# Shaping a minibinder against a HEPN domain-containing protein

The surface this binder covers, on a bacterial HEPN domain-containing protein, is mostly helical. Nonpolar valine, leucine and alanine side chains lie among several lysines, next to a stretch rich in acidic residues.

Target sequence: MLINGYLEKAEKKLEVAKRLLASGDYEDAISRAYYAVYHATQALLLTEGQHAETHKGVVTLFGLLFVKTGKFSKNFGKYLANLKDDRESGDYEVFTYIDEETAQAAMNEATEFIAEAKHYLEKSGFLS

The binder has 70 residues and meets this surface with its first and third helices.

Starting sequence: SRNLPPDTPESDRVFFRMMIRMYDLVDRAEKSTDEEEKAALKQQLEDLQQDMRDLGFDADKLLDVFLADL

This is the structural model for those sequences.
């Protein structure tokens, strides 16, 4: 129930991020893409009985529980950290310009991450 | 720049960039078939671990586990 809820939130935010990217709203697109992946990661952590209290905790616990164990490739740990780093750049620097290339890369990483998270949750029997 | 306080937006960016580099180093070290290259990559990962400890970042367990596998 809670796992499905996090995954549904993730998919919804990814769709919003795609629309923002298409309209040229790159900072907002990256922000939504990160939160999509954040929610997908919390769904994954719940399968291990965990919940991260901080953004650093999300990255660290995902690494320990899903990357080190071989459940996810190292690329996905890197995607999660990249998306957070890209969001920090956009959220905290008033005059930071986020270009289309950066936003498209973030979108590709988020899309791939959420697809893999969904596949894992289905394969592992956590989705209906 | 390199010695940012742990709980600022700038400190967070340093942490996440170090994690990105960690994943790159681990992946390259695991895929390398050149023992000299692998040893150099392992040394870079150990240096990164020390840098993270010096900055007070709580990722040491994760790096320990990756290093043990190399």
């Amino acid at each position: 129930m809670l796992i499905n809820g996090y995954l549904e939130k993730a998919e919804k935010k990814l769709e919003v991020a795609k629309r923002l990217l298409a309209s040229g709203d790159y900072e907002d697109a990256i922000s939504r893409a990160y939160y999509a992946v954040y929610h997908a990661t919390q769904a994954l952590l719940l399968t291990e009985g965990q919940h991260a209290e901080t953004h650093k905790g999300v990255v660290t616990l995902f690494g320990l529980l899903f990357v080190k164990t071989g459940k996810f490739s190292k690329n996905f740990g890197k995607y999660l950290a990249n998306l957070k780093d890209d969001r920090e750049s956009g959220d905290y620097e008033v005059f930071t310009y986020i270009d289309e290339e950066t936003a498209q890369a973030a979108m590709n990483e988020a899309t791939e991450f959420i697809a893999e998270a969904k596949h894992y949750l289905e394969k592992s029997g956590f989705l209906s | 720049s390199r010695n940012l306080p742990p709980d600022t937006p700038e400190s967070d960016r340093v942490f996440f960039r170090m994690m990105i580099r960690m994943y790159d180093l681990v992946d390259r070290a695991e895929k390398s078939t050149d023992e000299e290259e692998k040893a150099a990559l392992k040394q870079q990962l150990e240096d990164l671990q020390q840098d993270m400890r010096d900055l007070g970042f709580d990722a040491d367990k994760l790096l320990d586990v990756f290093l043990a596998d190399l």

All structures and binding outcomes here come from computation, and none has been measured. Each trial makes one or two swaps in the binder and is compared with the working design, the best variant up to that point.

## The first helix and its partners

Problem: What happens when Tyr23 to Asn changes the binder's first helix?

Solution: The predicted effect is negative. Tyr23 lies against target Val67, Lys74, Gly77 and Lys78, while the Asn variant has no reliably modelled binding position. A short amide probably cannot cover the surface that the ring spans.

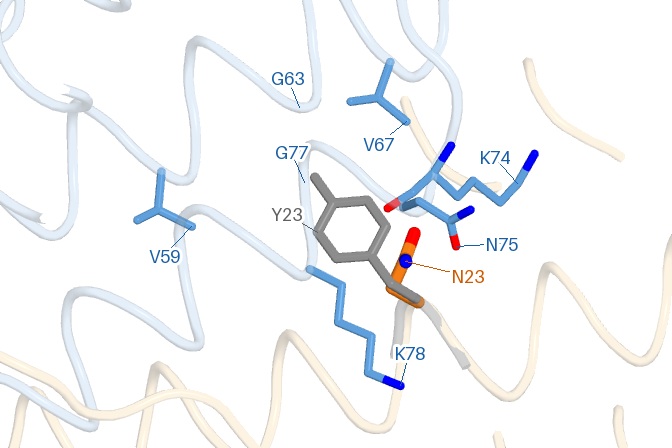
Tyr23 to Asn, overlaid on the earlier pose near target Val67, Lys74, Gly77 and Lys78, with the old side chain gray, the new one orange and target residues blue. In every panel, a dashed line is a polar contact in that particular model; the discussion ignores those that don't recur across predictions.

Problem: How does Tyr23 to Ser fare at the same position?

Solution: It is computed to be unfavorable. Serine keeps a hydroxyl but has no ring, and the binder's placement is again uncertain. Both small polar replacements suggest that tyrosine's bulk matters here.

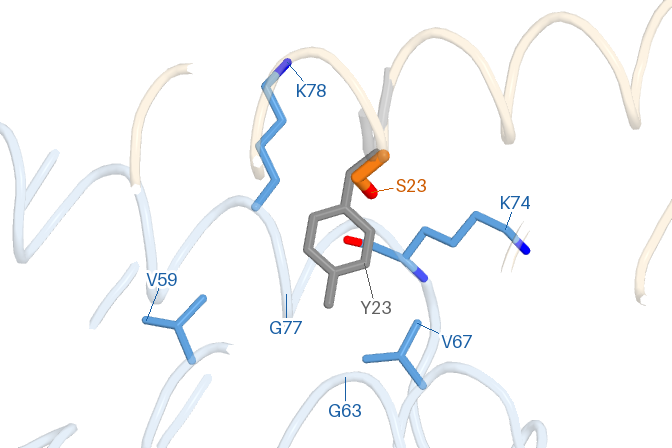
Tyr23 to Ser, overlaid on the earlier pose beside target Val67, Lys74 and Lys78.

Problem: What does Phe16 to Gln do, two turns earlier?

Solution: It is expected to reduce affinity. Phe16 rests against target His55, Lys56, Val59 and Lys84, and no dependable complex emerges with glutamine. A polar amide is probably a poor partner for valine and the lysines' hydrocarbon stems.

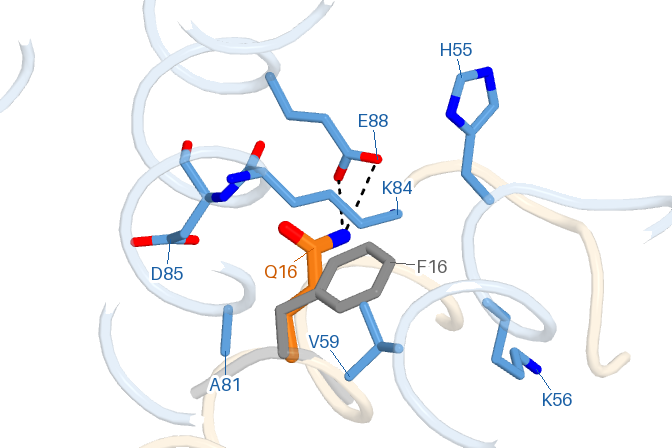
Phe16 to Gln among target His55, Lys56, Val59 and Lys84.

Problem: Does lengthening an acid, Asp27 to Glu, matter?

Solution: The predicted effect is neutral. Asp27 only grazes target Lys74, whereas Glu27 forms a salt bridge with target Lys78, and binder Lys61 gains contact with target Leu64. Exposed charge pairs often add little because water competes for them. The starting sequence remains the working design.

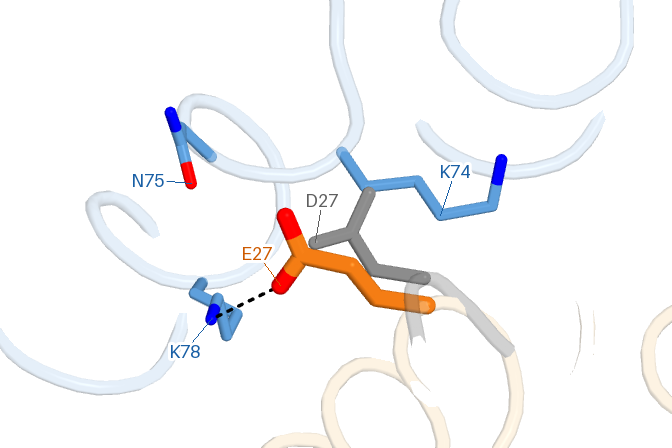
Asp27 to Glu beside target Lys74 and Lys78.

Problem: What follows from Asp12 to Lys together with Met19 to Val?

Solution: This variant is expected to be a weaker binder. Asp12 pairs with target Lys56, though close to the target's like-charged Glu88, and Met19 touches target Val59. The variant cannot be placed with confidence. Repulsion from that lysine or valine's shorter reach could be responsible.

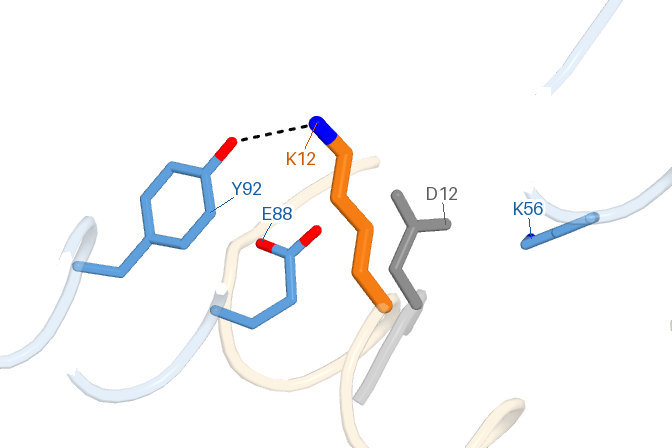
Asp12 to Lys near target Lys56, Glu88 and Tyr92.

Problem: What about Ile20 to Leu with Phe66 to Asp, on the third helix?

Solution: The pair is computed to be unfavorable. Ile20 meets target Ala81 and Asn82, and Phe66 leans on target Lys68 and Lys74. The new contacts are too uncertain to describe. Losing the ring may cost more than an acid gains near lysines, but neither swap is tested alone.

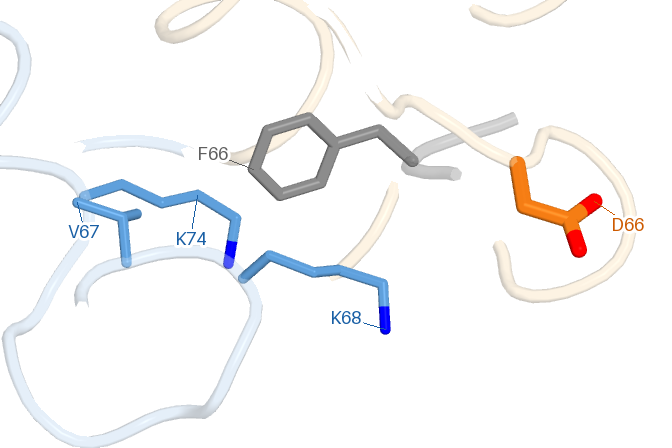
Phe66 to Asp, overlaid on the earlier pose by target Val67, Lys68 and Lys74.

Problem: How does Arg13 to Ser play out opposite the target's acidic stretch?

Solution: Predicted affinity is about the same, and the swap is not kept. Arg13 lies along target Glu88 and pairs with target Glu93, while serine merely brushes target Asp85. That salt bridge appears dispensable in this setting.

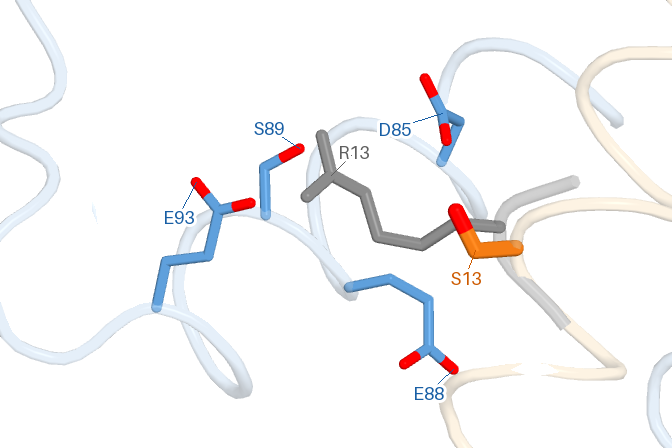
Arg13 to Ser facing target Asp85, Glu88 and Glu93.

Problem: What does introducing a charge through Ile20 to Lys do?

Solution: It is computed to make little difference, so Ile20 stays. Lysine keeps isoleucine's contact with target Asn82 and trades target Ala81 for a salt bridge to target Asp85. Elsewhere, binder Ser11 and Lys61 gain contacts while binder Tyr23 and Phe66 lose some, so the changes may cancel.

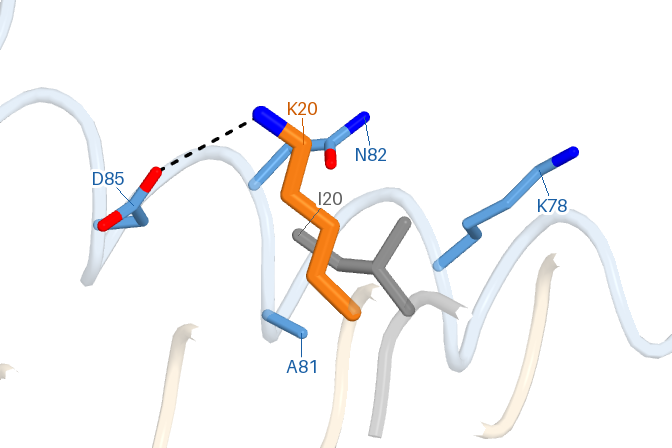
Ile20 to Lys beside target Ala81, Asn82 and Asp85.

## The third helix and the charged edges

Problem: What is the effect of Phe66 to Trp?

Solution: The predicted effect is strongly positive, and this variant becomes the working design. Tryptophan retains phenylalanine's contacts with target Lys68 and Lys74 and also reaches target Val67. Its larger ring probably covers more nonpolar surface between the lysines. Binder Ser11, Phe16 and Lys61 also gain contacts, with target Lys56, Ala81 and Leu64 respectively.

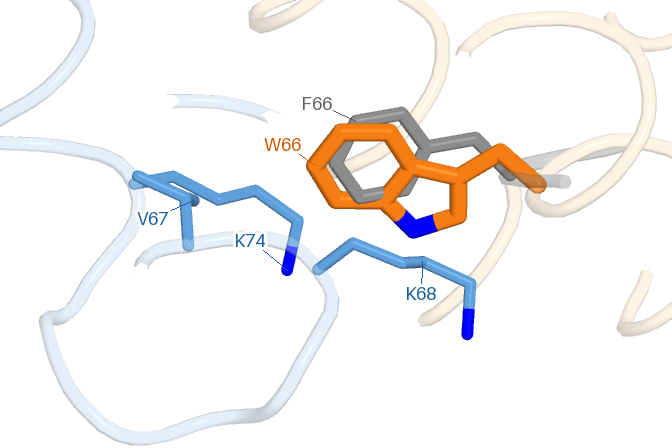
Phe66 to Trp against target Val67, Lys68 and Lys74.

Problem: How do Arg13 to Lys and Glu30 to Asp, both preserving charge, fare together?

Solution: They are expected to reduce affinity. In the working design, Arg13 hydrogen-bonds to the backbone of target Glu88, whereas lysine only skims that region. Asp30 keeps the salt bridge to target Lys74, but binder Asp7, Pro9 and Tyr23 lose contacts. Shape and reach seem to matter beyond charge, though either swap could be the cause.

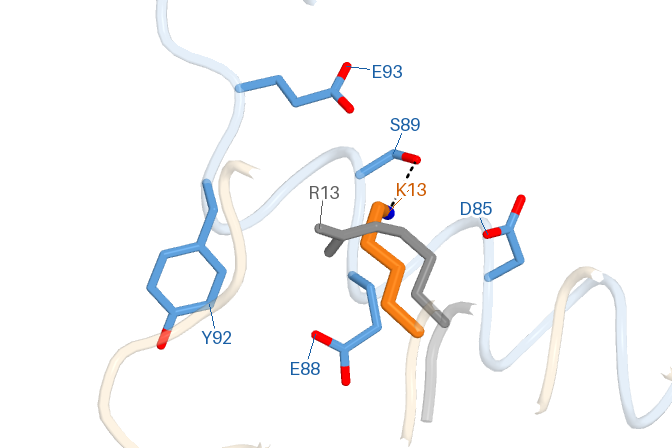
Arg13 to Lys near target Asp85, Glu88, Ser89 and Glu93.

Problem: What does trimming Val65 to Ala do on the third helix?

Solution: The computed outcome is essentially unchanged, and the working design keeps valine. Either side chain touches target Lys68, although binder Asp69 stops resting against that lysine. Valine's branches apparently contribute little.

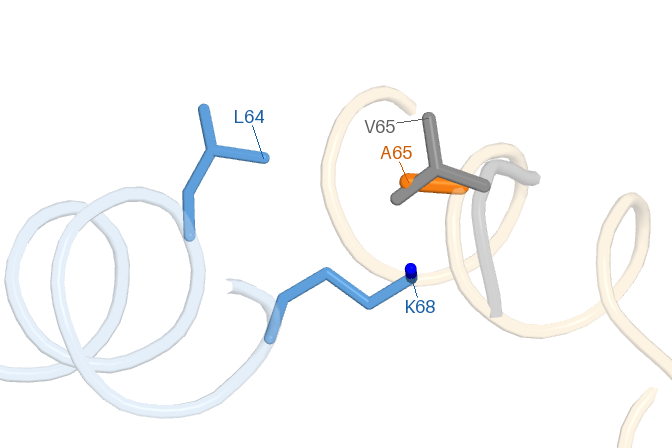
Val65 to Ala beside target Leu64 and Lys68.

Problem: What comes of combining Pro9 to Glu with Trp66 to Phe?

Solution: The variant is expected to be a much weaker binder. Glu9 keeps proline's contact with target Tyr92 and adds a hydrogen bond, but approaches the target's negatively charged Glu88. Phe66 holds only target Lys68, losing Val67 and Lys74. The earlier single swap at position 66 suggests that removing tryptophan explains much of the drop.

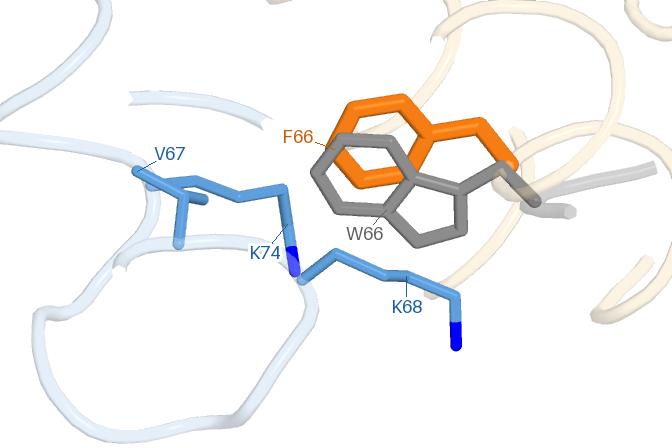
Trp66 to Phe by target Val67, Lys68 and Lys74.

Problem: What happens with Glu10 to Tyr and Asp12 to His, early in the first helix?

Solution: The predicted effect is strongly negative. Glu10's contact with target Tyr92 and Asp12's salt bridge to target Lys56 give way to glancing contacts. Binder Asp7 and Ser11 also let go of that lysine. Losing this polar network is a plausible cause, but the swaps cannot be separated.

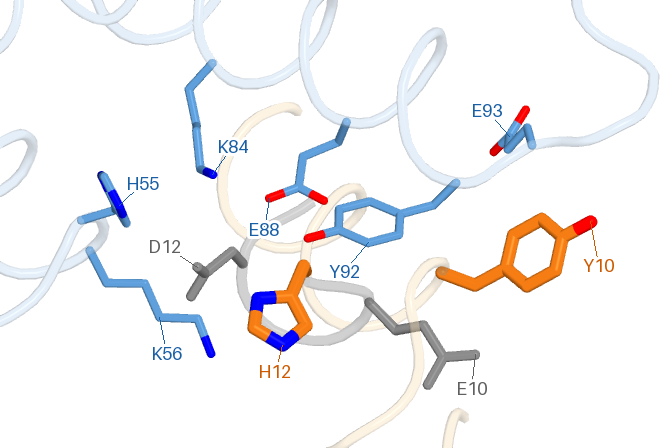
Glu10 to Tyr and Asp12 to His near target Lys56, Glu88, Tyr92 and Glu93.

Problem: How does Glu46 to Arg, on the second helix, combine with Val65 to Ala?

Solution: The pair is expected to enhance affinity, and both swaps enter the working design. Neither residue at position 46 touches the target steadily, and Ala65 meets target Lys68 as valine does. Since Ala65 alone is neutral, the gain seems to need Arg46, but the contacts do not explain it.

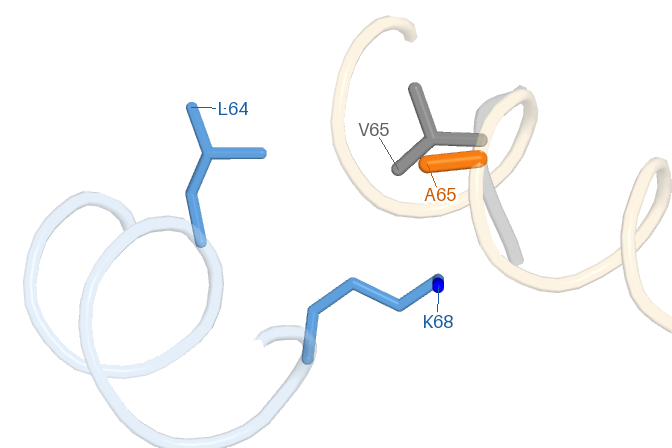
Val65 to Ala next to target Leu64 and Lys68.

Problem: What results from Asp12 to Asn alongside Trp66 to Phe?

Solution: This is computed to be highly unfavorable. Asn12 replaces the salt bridge to target Lys56 with hydrogen bonds to target Lys56 and Glu88. Phe66 again loses target Val67 and Lys74, and binder Asp24 loses its pairing with target Lys78. The smaller ring could account for much of this, leaving asparagine's share unclear.

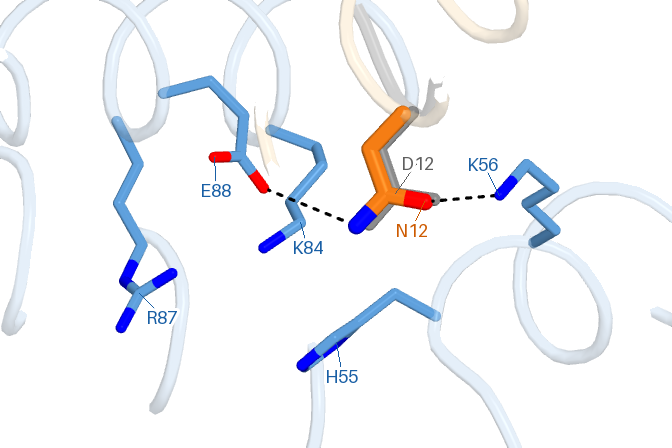
Asp12 to Asn among target Lys56, Lys84 and Glu88.

Problem: What does Glu30 to Tyr do at the far end of the first helix?

Solution: It is expected to reduce affinity sharply. Tyrosine lies against target Lys74 but cannot replace glutamate's salt bridge, and binder Asp27 loses touch with the same lysine. Binder Arg13 and Asp69 gain contacts without making up the difference. This position seems to need a negative charge.

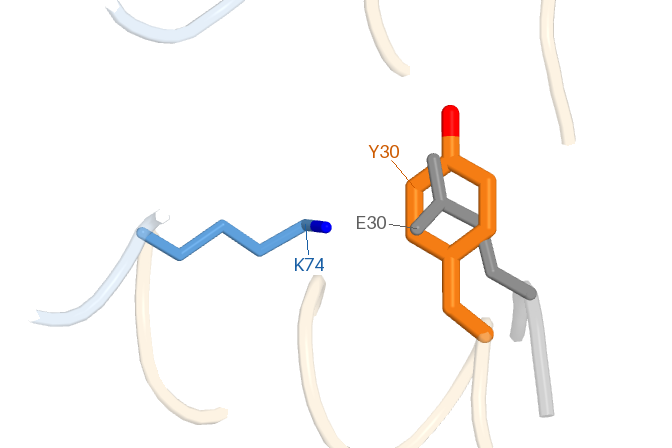
Glu30 to Tyr beside target Lys74.

## The nonpolar face of the first helix

Problem: How do Ser11 to Glu and Phe16 to Trp fare together?

Solution: Their predicted effect is negative. Glu11 loses serine's hydrogen bond to target Lys56. Phe16 here touches target His55, Val59 and Ala81, while tryptophan leaves Ala81 and spreads to target Lys56, Lys84, Asp85 and Glu88, hydrogen-bonding to the last. Wider contact need not mean a better fit: the bulky ring, the lost serine bond or both may be costly.

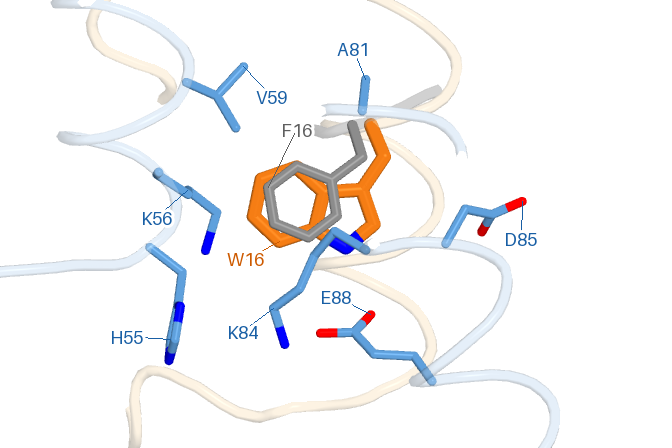
Phe16 to Trp among target His55, Val59, Lys84 and Glu88.

Problem: What does Phe16 to Met do on its own?

Solution: It is computed to be favorable and joins the working design. Methionine keeps the contacts with target His55, Val59 and Ala81 and adds target Lys84, which also gains a salt bridge from binder Asp12. A flexible nonpolar chain may settle here better than a rigid ring or polar glutamine.

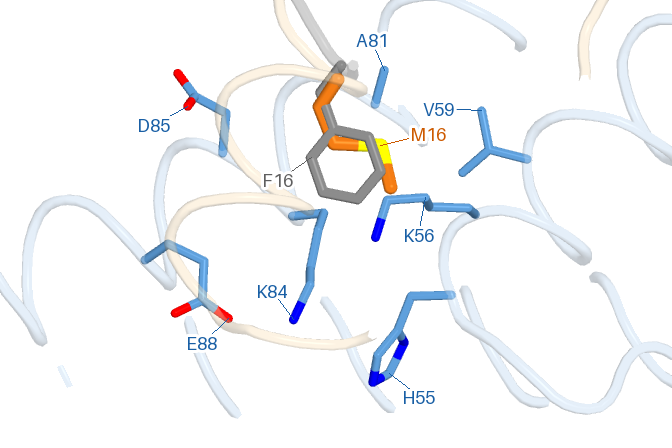
Phe16 to Met among target His55, Val59, Ala81 and Lys84.

Problem: What follows from Ile20 to Val with Val26 to Arg?

Solution: A far weaker binder is expected. Ile20 sits against target Ala81 and Asn82, and Val26 against target Lys74, but the variant yields no trustworthy arrangement. Arginine may repel that lysine, or the shorter Val20 may leave a gap. Neither swap is isolated.

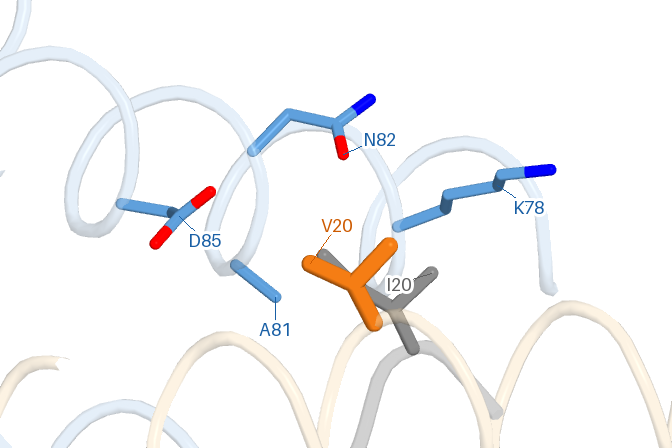
Ile20 to Val near target Ala81, Asn82 and Asp85.

## The whole interface

The best design overall carries Phe16 to Met, Glu46 to Arg, Val65 to Ala and Phe66 to Trp. It is expected to be a much stronger binder than the start, and its interface is modelled with confidence.

Final sequence: SRNLPPDTPESDRVFMRMMIRMYDLVDRAEKSTDEEEKAALKQQLRDLQQDMRDLGFDADKLLDAWLADL

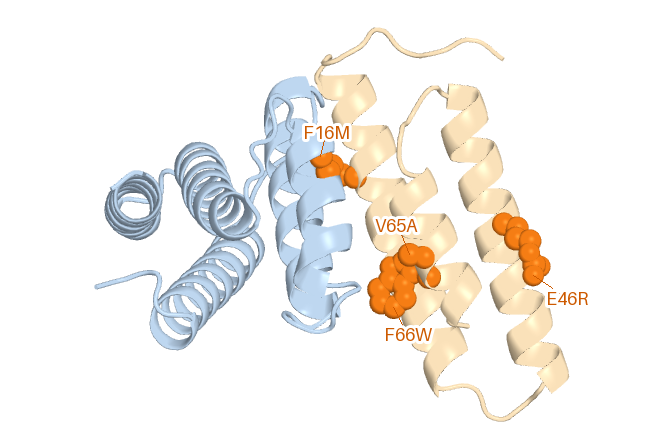
The final complex, with the target pale blue, the binder pale orange and side chains that differ from the start as orange spheres.

The predictions favor a binder with large aromatic side chains at positions 23 and 66, where tyrosine and tryptophan cover target Val67 and the neighboring lysines. At binder position 16 they favor flexible, nonpolar methionine against target Val59 and Ala81. Around these, they favor acids facing the target's lysines: Glu30 opposite Lys74 and, less certainly because it only changes in paired swaps, Asp12 opposite Lys56.

Binder positions 13, 20, 27 and 65 each tolerate a single swap, and new salt bridges from 20 or 27 bring no predicted gain. Arg46 is favored alongside Ala65 for reasons the interface does not reveal. The changes to avoid, by these predictions, are small polar residues at 23, glutamine at 16, a smaller ring at 66 and an aromatic in place of the acid at 30.